# Designing a minibinder against the G domain of Era

The target is the Era-type G domain of the GTPase Era from Buchnera aphidicola subsp. Schizaphis graminum.

Target sequence: YCGYIAIVGKPNVGKSTLINEIIENEISITSKKKNTTQKNILGIKTKQLHQFIYVDTPGIYLNNEKDDSFKIIKSSILILFIVDRTVWKTDDEIVLNKIKKNKIPIICVINKIDKILDKSIILPHINFLLKKINPIEIIPISAKKRENIVLLENLIYPYLPN

Starting binder, 63 residues: QSLMEKFLKEFETKFKKYFKKKNEGESNSEEVKEIEELLEKYEKKGVRFIRSFYAIIKFIIKN

Predicted complex (target, then binder):
Amino acid sequence: YCGYIAIVGKPNVGKSTLINEIIENEISITSKKKNTTQKNILGIKTKQLHQFIYVDTPGIYLNNEKDDSFKIIKSSILILFIVDRTVWKTDDEIVLNKIKKNKIPIICVINKIDKILDKSIILPHINFLLKKINPIEIIPISAKKRENIVLLENLIYPYLPN
Amino acid sequence: QSLMEKFLKEFETKFKKYFKKKNEGESNSEEVKEIEELLEKYEKKGVRFIRSFYAIIKFIIKN
Repeated sequence: YCGYIAIVGKPNVGKSTLINEIIENEISITSKKKNTTQKNILGIKTKQLHQFIYVDTPGIYLNNEKDDSFKIIKSSILILFIVDRTVWKTDDEIVLNKIKKNKIPIICVINKIDKILDKSIILPHINFLLKKINPIEIIPISAKKRENIVLLENLIYPYLPN
Repeated sequence: QSLMEKFLKEFETKFKKYFKKKNEGESNSEEVKEIEELLEKYEKKGVRFIRSFYAIIKFIIKN
């Protein structure tokens, strides 16, 4: 079976870094999009009978209605919504409002946790994100330091139809 | 919703004590044990995101 996992988030939240770390942790790594004519594919990961097609959605942030990003979201089985540390800005709100309409399950990924200096604000911020996004899962990671990447993959796996 | 709100409120209280001792340079191993016990309590009650909360809590107390 094959399923699209849409990667969304404002610029510089670490989307590319996260995908690279996920791809490097698999035995069946497909090279970057050099082997495909599909422009938004960031990587393909195969594990057993499942294929995880990670797709970039820059048109969601740029509000380009003709971009393939909107079509990709509608075809997705799962959305990874990447947010930055304990920061929520207007750009995050714009992205959320556009993906929420599709009723596709959202995993909220808090990236760059290794850069959070005041850890006392993490739990209040998570409470805020839970209410704002209503995700099916929320997880702190550091793509740069490879923290919790395996846990993220384990949270994704049950949502891949077999 | 009520279970998750209870969970977060109780953890906020435990972490306030934990951070106070950490900032004062005191041993906080007892506070860590209390936090871990609270996680087990809410895991048995079926709180959402329990695996993620283990990861979150572990990250917070690691340093």

The target site includes a helix spanning Lys119 to Leu130, a strand from Glu137 to Pro140, another helix bearing Leu151 and Leu155, and nearby loops. Below, residues numbered above 100 are the target's, and the rest are the binder's.

All structures and binding changes are computed, not measured. Each round mutates the incumbent, the best design so far.

## Round 1

Problem: Could F59W boost the binder's affinity?

Solution: Yes, it boosts predicted binding and is kept. In binder helix 3, Trp59 retains phenylalanine's contacts with Ile113, Lys119 and Ile122, reaches Ile116 and hydrogen-bonds to the Ile113 backbone. Its larger ring and NH donor plausibly explain the gain.

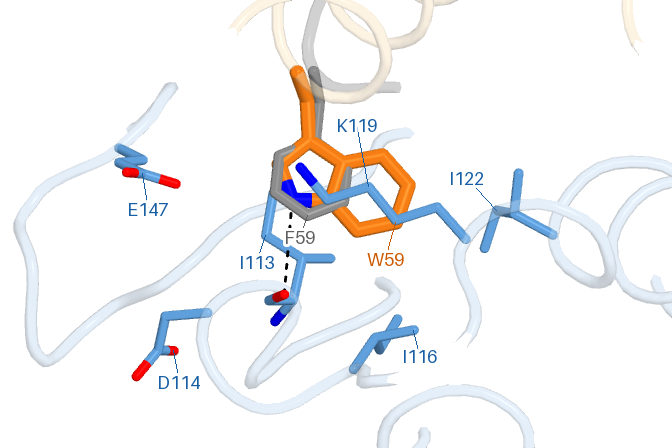
F59W near Ile113, Ile116, Lys119 and Ile122, with the old side chain gray, the new orange and target residues blue. Only one of the repeated predictions is pictured each time, with dashes for its possible hydrogen bonds; the discussion ignores those that don't recur across predictions.

## Round 2

Problem: True or false: E12Y strengthens binding.

Solution: False; predicted binding is essentially unchanged, and the incumbent stays. In binder helix 1, Tyr12 rests against Leu123 and Pro124, which glutamate only grazed, but Trp59 loses its bond to Ile113.

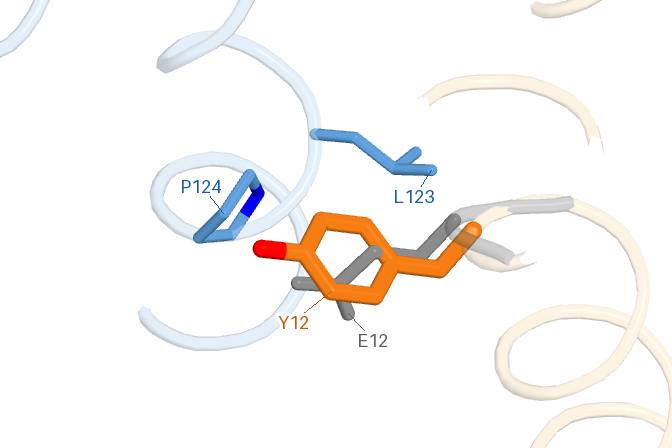
E12Y beside Leu123 and Pro124.

## Round 3

Problem: What's M4F/N23H/F49M/I60L likely to do to binding?

Solution: Enhance it slightly, by prediction, so all four carry forward. Phe4 still meets Leu130, and loop residue Met49 still covers Leu130 and Ile136 through Ile138. His23 brushes Asp118 and Ser120, while Leu60 settles against Lys119. Elsewhere, Arg51 bonds to the Asn154 backbone and Trp59's bond to Ile113 disappears. No single mutation can take credit.

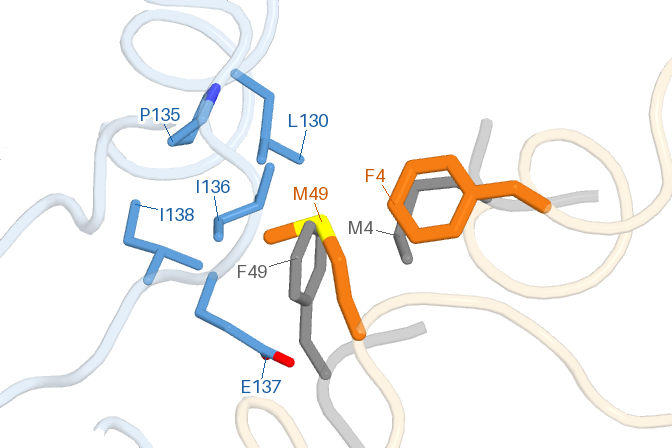
F49M and M4F near Leu130, Ile136, Glu137 and Ile138.

## Round 4

Problem: May I ask whether N28T is bad news for binding?

Solution: The prediction is neither good nor bad, and the incumbent stays. Neither side chain at this loop position engages the target. Contacts shift elsewhere, including loss of Lys62's salt bridge to Glu147.

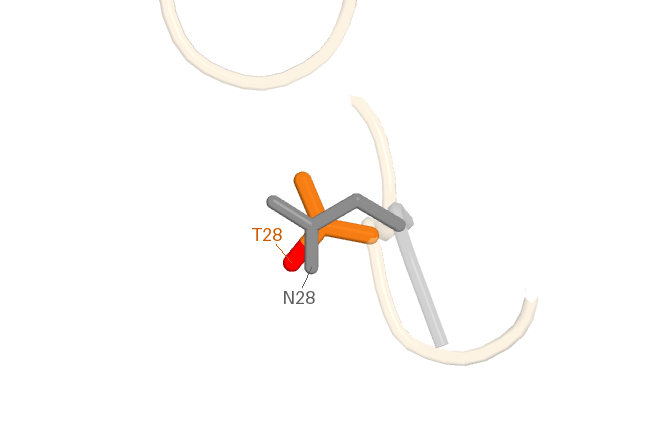
N28T, with no target residue close enough to draw.

## Round 5

Problem: Would F4I/E12V be a step backward?

Solution: Yes, predicted binding worsens, and both are dropped. These shorter, branched side chains in helix 1 hardly reach their predecessors' partners, Leu130 and Leu123 respectively. Phe19 also leaves Lys119 and Ser120, so looser packing may be responsible.

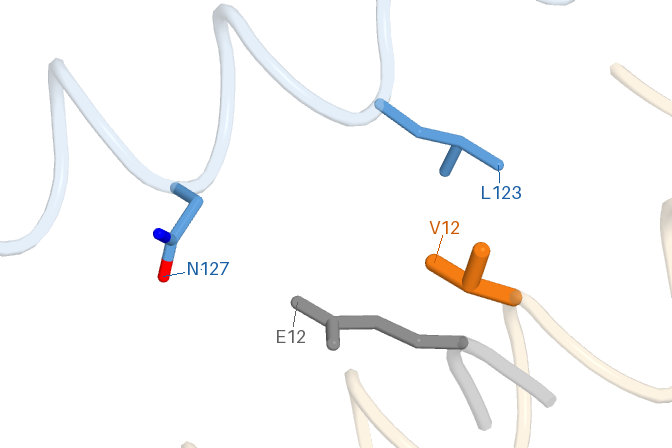
E12V near Leu123 and Asn127.

## Round 6

Problem: What consequence does E12N/S52M have for binding?

Solution: Predicted binding probably weakens, so the incumbent stays. Asn12 still touches Leu123. In helix 3, Met52 adds contact with Ile126 but forfeits serine's hydrogen bonds to Glu137 and the Ile138 backbone, suggesting that this strand prefers a small polar partner.

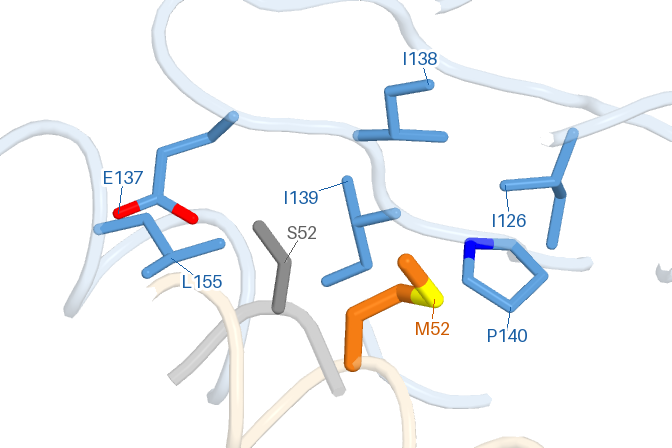
S52M near Ile126, Glu137 and Ile138.

## Round 7

Problem: Could W59F boost affinity?

Solution: No, predicted binding stays level, and Trp59 remains. Phenylalanine loses Ile116 but keeps Ile113, Lys119, Ile122 and Pro140. Tryptophan's earlier advantage may have depended on its bond to Ile113, which this incumbent already lacks.

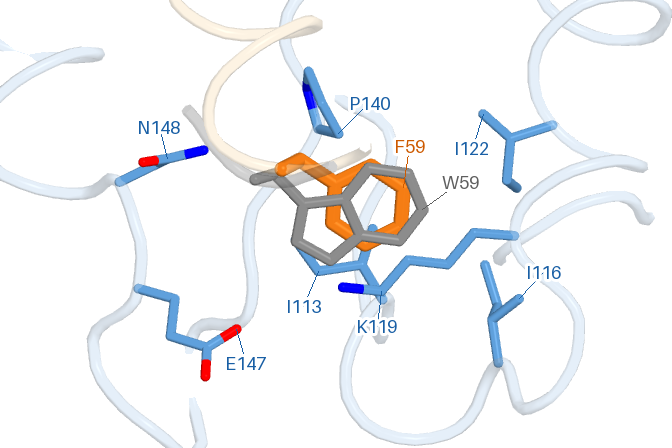
W59F among Ile113, Ile116, Lys119, Ile122 and Pro140.

## Round 8

Problem: True or false: F15M/K20D strengthens binding.

Solution: True, predicted binding improves slightly, and both are kept. In helix 1, Met15 holds Leu123 but releases Ser120 and Ile122, while Phe19 and Leu60 gain contact with Leu123. Flexible methionine may let its neighbors settle. Position 20 has no steady contact before or after, though its charge reversal could contribute.

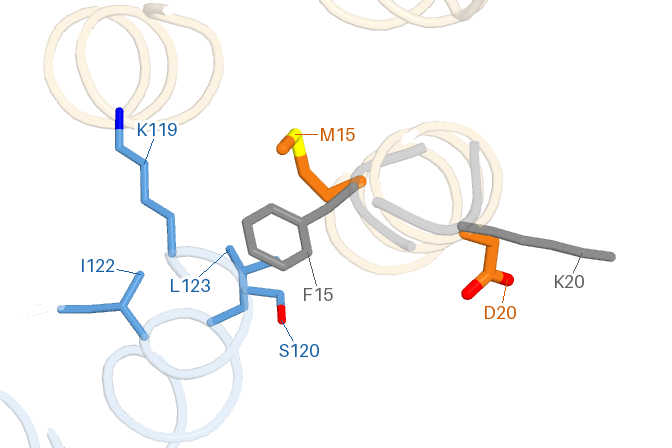
F15M and K20D, with Ser120, Ile122 and Leu123.

## Round 9

Problem: What's K6E/H23Y/E24K/A55I likely to do to binding?

Solution: Likely nothing, the prediction says, so none is kept. Ile55 extends alanine's Ile139 contact to Leu151 and Leu155. Tyr23 bonds to Asp118, as histidine did, and also to Ser120. Positions 6 and 24 stay off the interface. Leu60 loses Leu123, perhaps offsetting the additions.

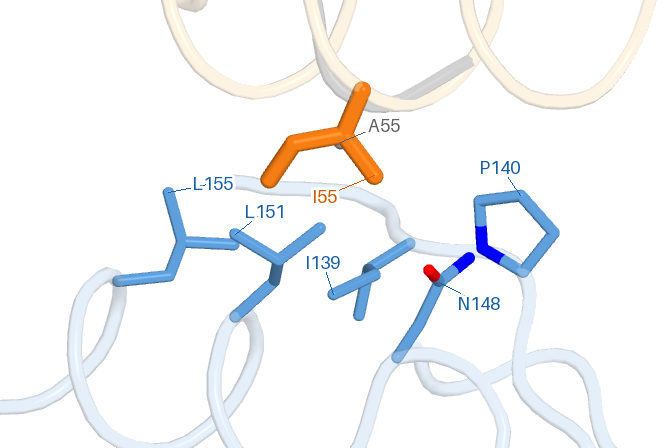
A55I near Ile139, Leu151 and Leu155.

## Round 10

Problem: If you don't mind my asking, is I35V/M49L bad news for binding?

Solution: No, it is predicted to be neutral, and the incumbent stays. Position 35 in helix 2 lies outside the interface. Leu49 keeps Ile136 and Glu137 but loses Leu130 and Ile138, suggesting some latitude in this loop's packing.

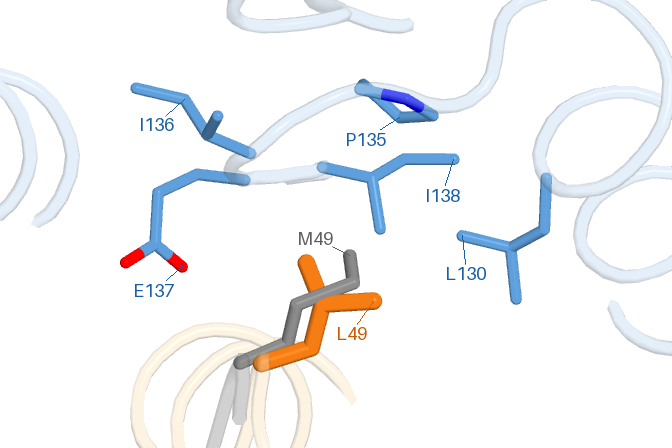
M49L near Leu130, Ile136, Glu137 and Ile138.

## Round 11

Problem: Would L38I/I61T be a step backward?

Solution: No, predicted binding stands still, and neither is kept. These positions in helices 2 and 3 make no lasting target contact before or after, although Trp59 slips off Ile116.

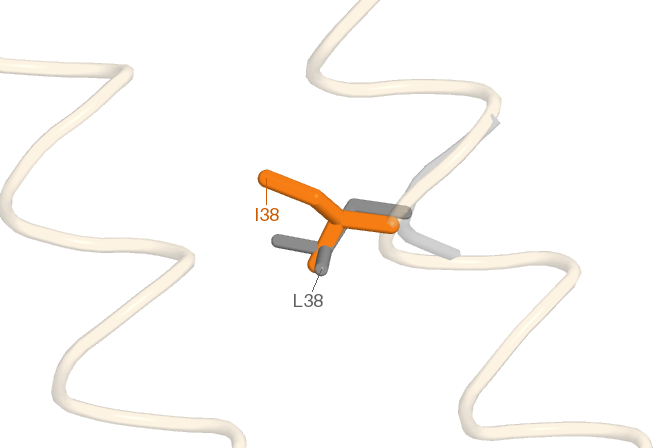
L38I, with no target residue near enough to show.

## Round 12

Problem: What consequence does R48L/K62D have for binding?

Solution: Predicted binding becomes weaker, and both are discarded. Loop position 48 only skims the target either way. Asp62 keeps the backbone hydrogen bond to Lys119 but loses lysine's salt bridge to Glu147, and His23 releases Asp118. Since the bridge vanished harmlessly in round 4, repulsion between Asp62 and Glu147 may add to the cost.

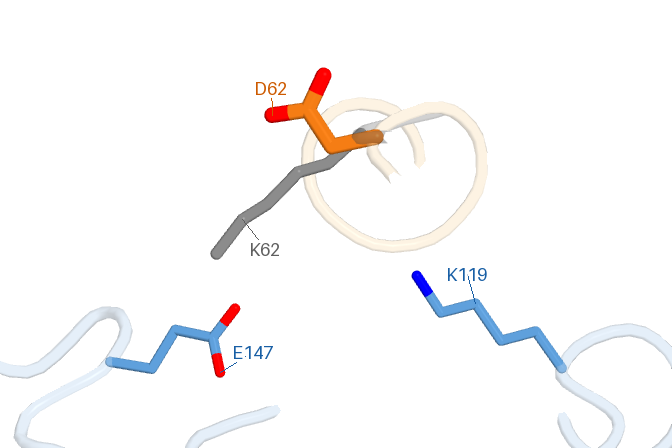
K62D near Lys119 and Glu147.

## Round 13

Problem: Could F19Y/R51M boost affinity?

Solution: No, it reduces predicted binding, so the incumbent stays. The more polar Tyr19 keeps Ser120 and Leu123 but loses Lys119. In helix 3, Met51 lacks arginine's bond to Asn154 and scarcely reaches Leu155. The His23–Asp118 and Lys62–Glu147 links also break, and either mutation could be responsible.

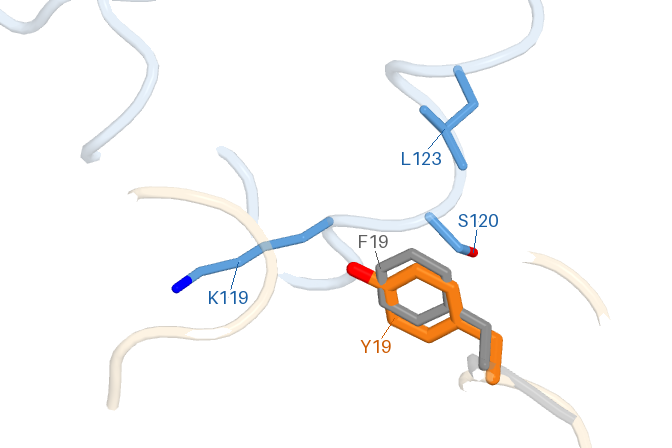
F19Y beside Lys119, Ser120 and Leu123.

## Round 14

Problem: True or false: Q1M/R48K strengthens binding.

Solution: False; computed binding is essentially unchanged, and neither is kept. Position 1 remains off the target. Lys48 preserves the positive charge and trades a glancing contact with Pro135 for one with Asn134.

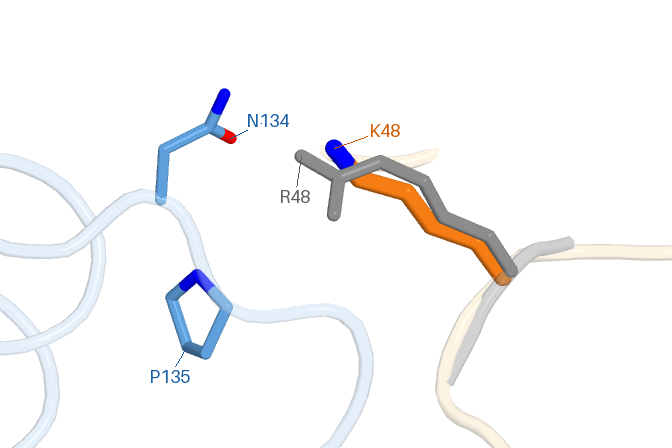
R48K near Asn134 and Pro135.

## Round 15

Problem: What's R51N/A55I likely to do to binding?

Solution: A slight enhancement is predicted, and both carry forward. Asn51 gives up the Asn154 bond and most contact with Leu155, while Ile55, one turn along, reaches beyond Ile139 to Leu151 and Leu155. Covering this hydrophobic patch plausibly helps, although A55I brought no gain with different companions in round 9.

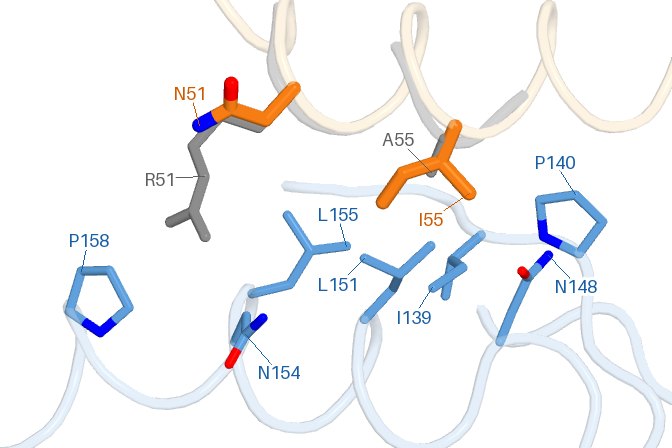
A55I and R51N near Ile139, Leu151, Asn154 and Leu155.

## Round 16

Problem: May I ask whether K6R/L38I is bad news for binding?

Solution: The computed news is neither good nor bad, so the incumbent stays. Both mutations conserve side-chain chemistry at positions without steady target contact.

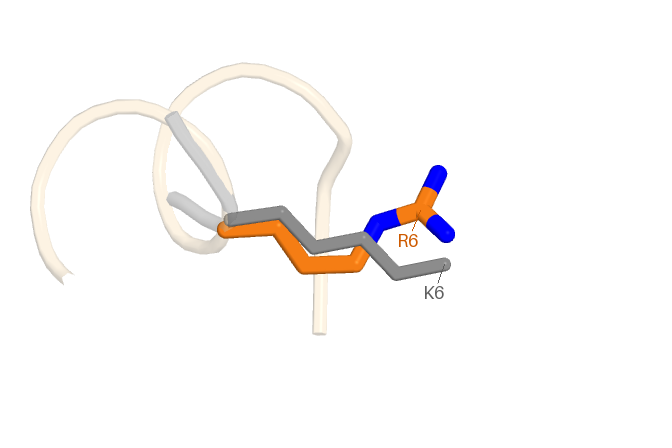
K6R, with no target residue close enough to appear.

## Round 17

Problem: Would K6R/E12F/I57F/N63D be a step backward?

Solution: No, it is a small predicted step forward, and all four are kept. Where Glu12 only grazed Asn127, Phe12 lies against Leu123, Ile126 and Asn127, though Phe4 and Phe11 lose their hold on that helix. The other mutated positions stay off the target, making Phe12's hydrophobic packing a plausible but unisolated cause.

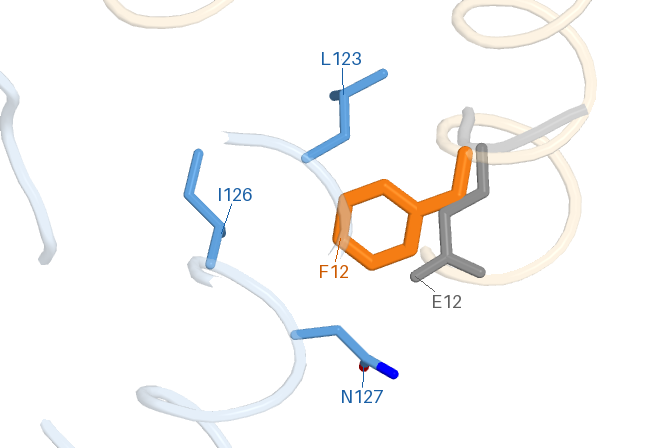
E12F beside Leu123, Ile126 and Asn127.

## Round 18

Problem: What consequence does K9N/H23Y/S27D/L38I have for binding?

Solution: Essentially none is predicted, and the incumbent stays. Tyr23 loses histidine's bond to Asp118, while the other three positions remain outside the interface. New contacts elsewhere, including Trp59's hydrogen bond to Glu147, may compensate.

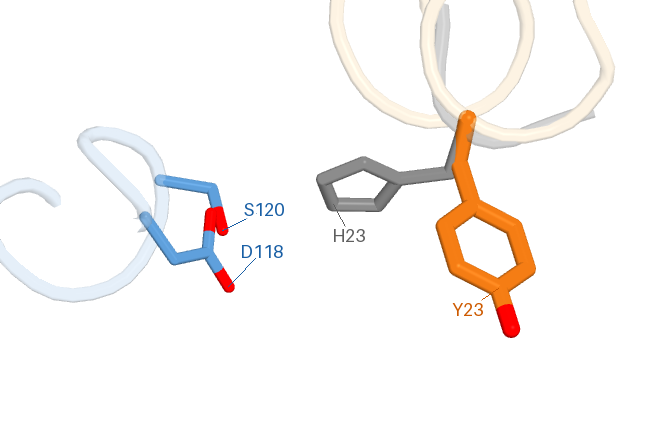
H23Y near Asp118 and Ser120.

## What this target wants

The best design comes from round 17 and is predicted to bind far better than the start.

Final sequence: QSLFERFLKEFFTKMKKYFDKKHEGESNSEEVKEIEELLEKYEKKGVRMINSFYIIFKWLIKD

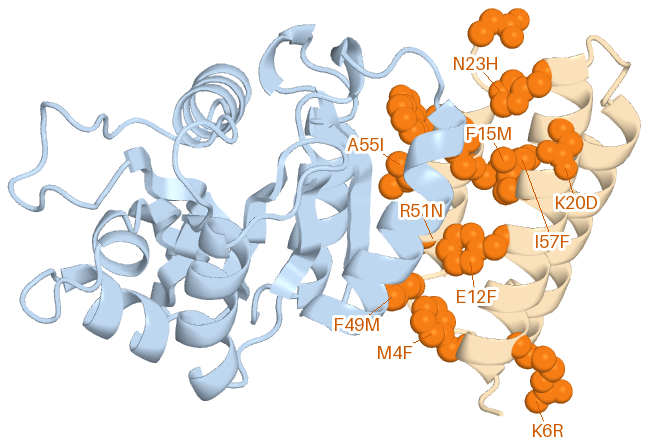
The final complex, with the target pale blue, the binder pale orange and side chains that differ from the start as orange spheres.

The predictions favor a hydrophobic face built from binder helices 1 and 3. An aromatic residue at 59 sits among Ile113, Lys119, Ile122 and Pro140. Phe12, Met15, Phe19 and Leu60 surround Leu123, Ile56 meets Ile126 and Pro140, and Ile55 covers Ile139, Leu151 and Leu155. Loop residue Met49 spans Leu130 and the strand.

Around that face, they favor a small hydrogen-bonding serine at 52 for Glu137 and Ile138, and a positive residue at 62 near Glu147. His23's bond to Asp118 appears dispensable.

They caution against bulk at 52, an acid at 62, shorter branched residues at 4 and 12, and tyrosine at 19, although each was tried only alongside another mutation. Mutations confined to positions away from the interface offer little predicted benefit.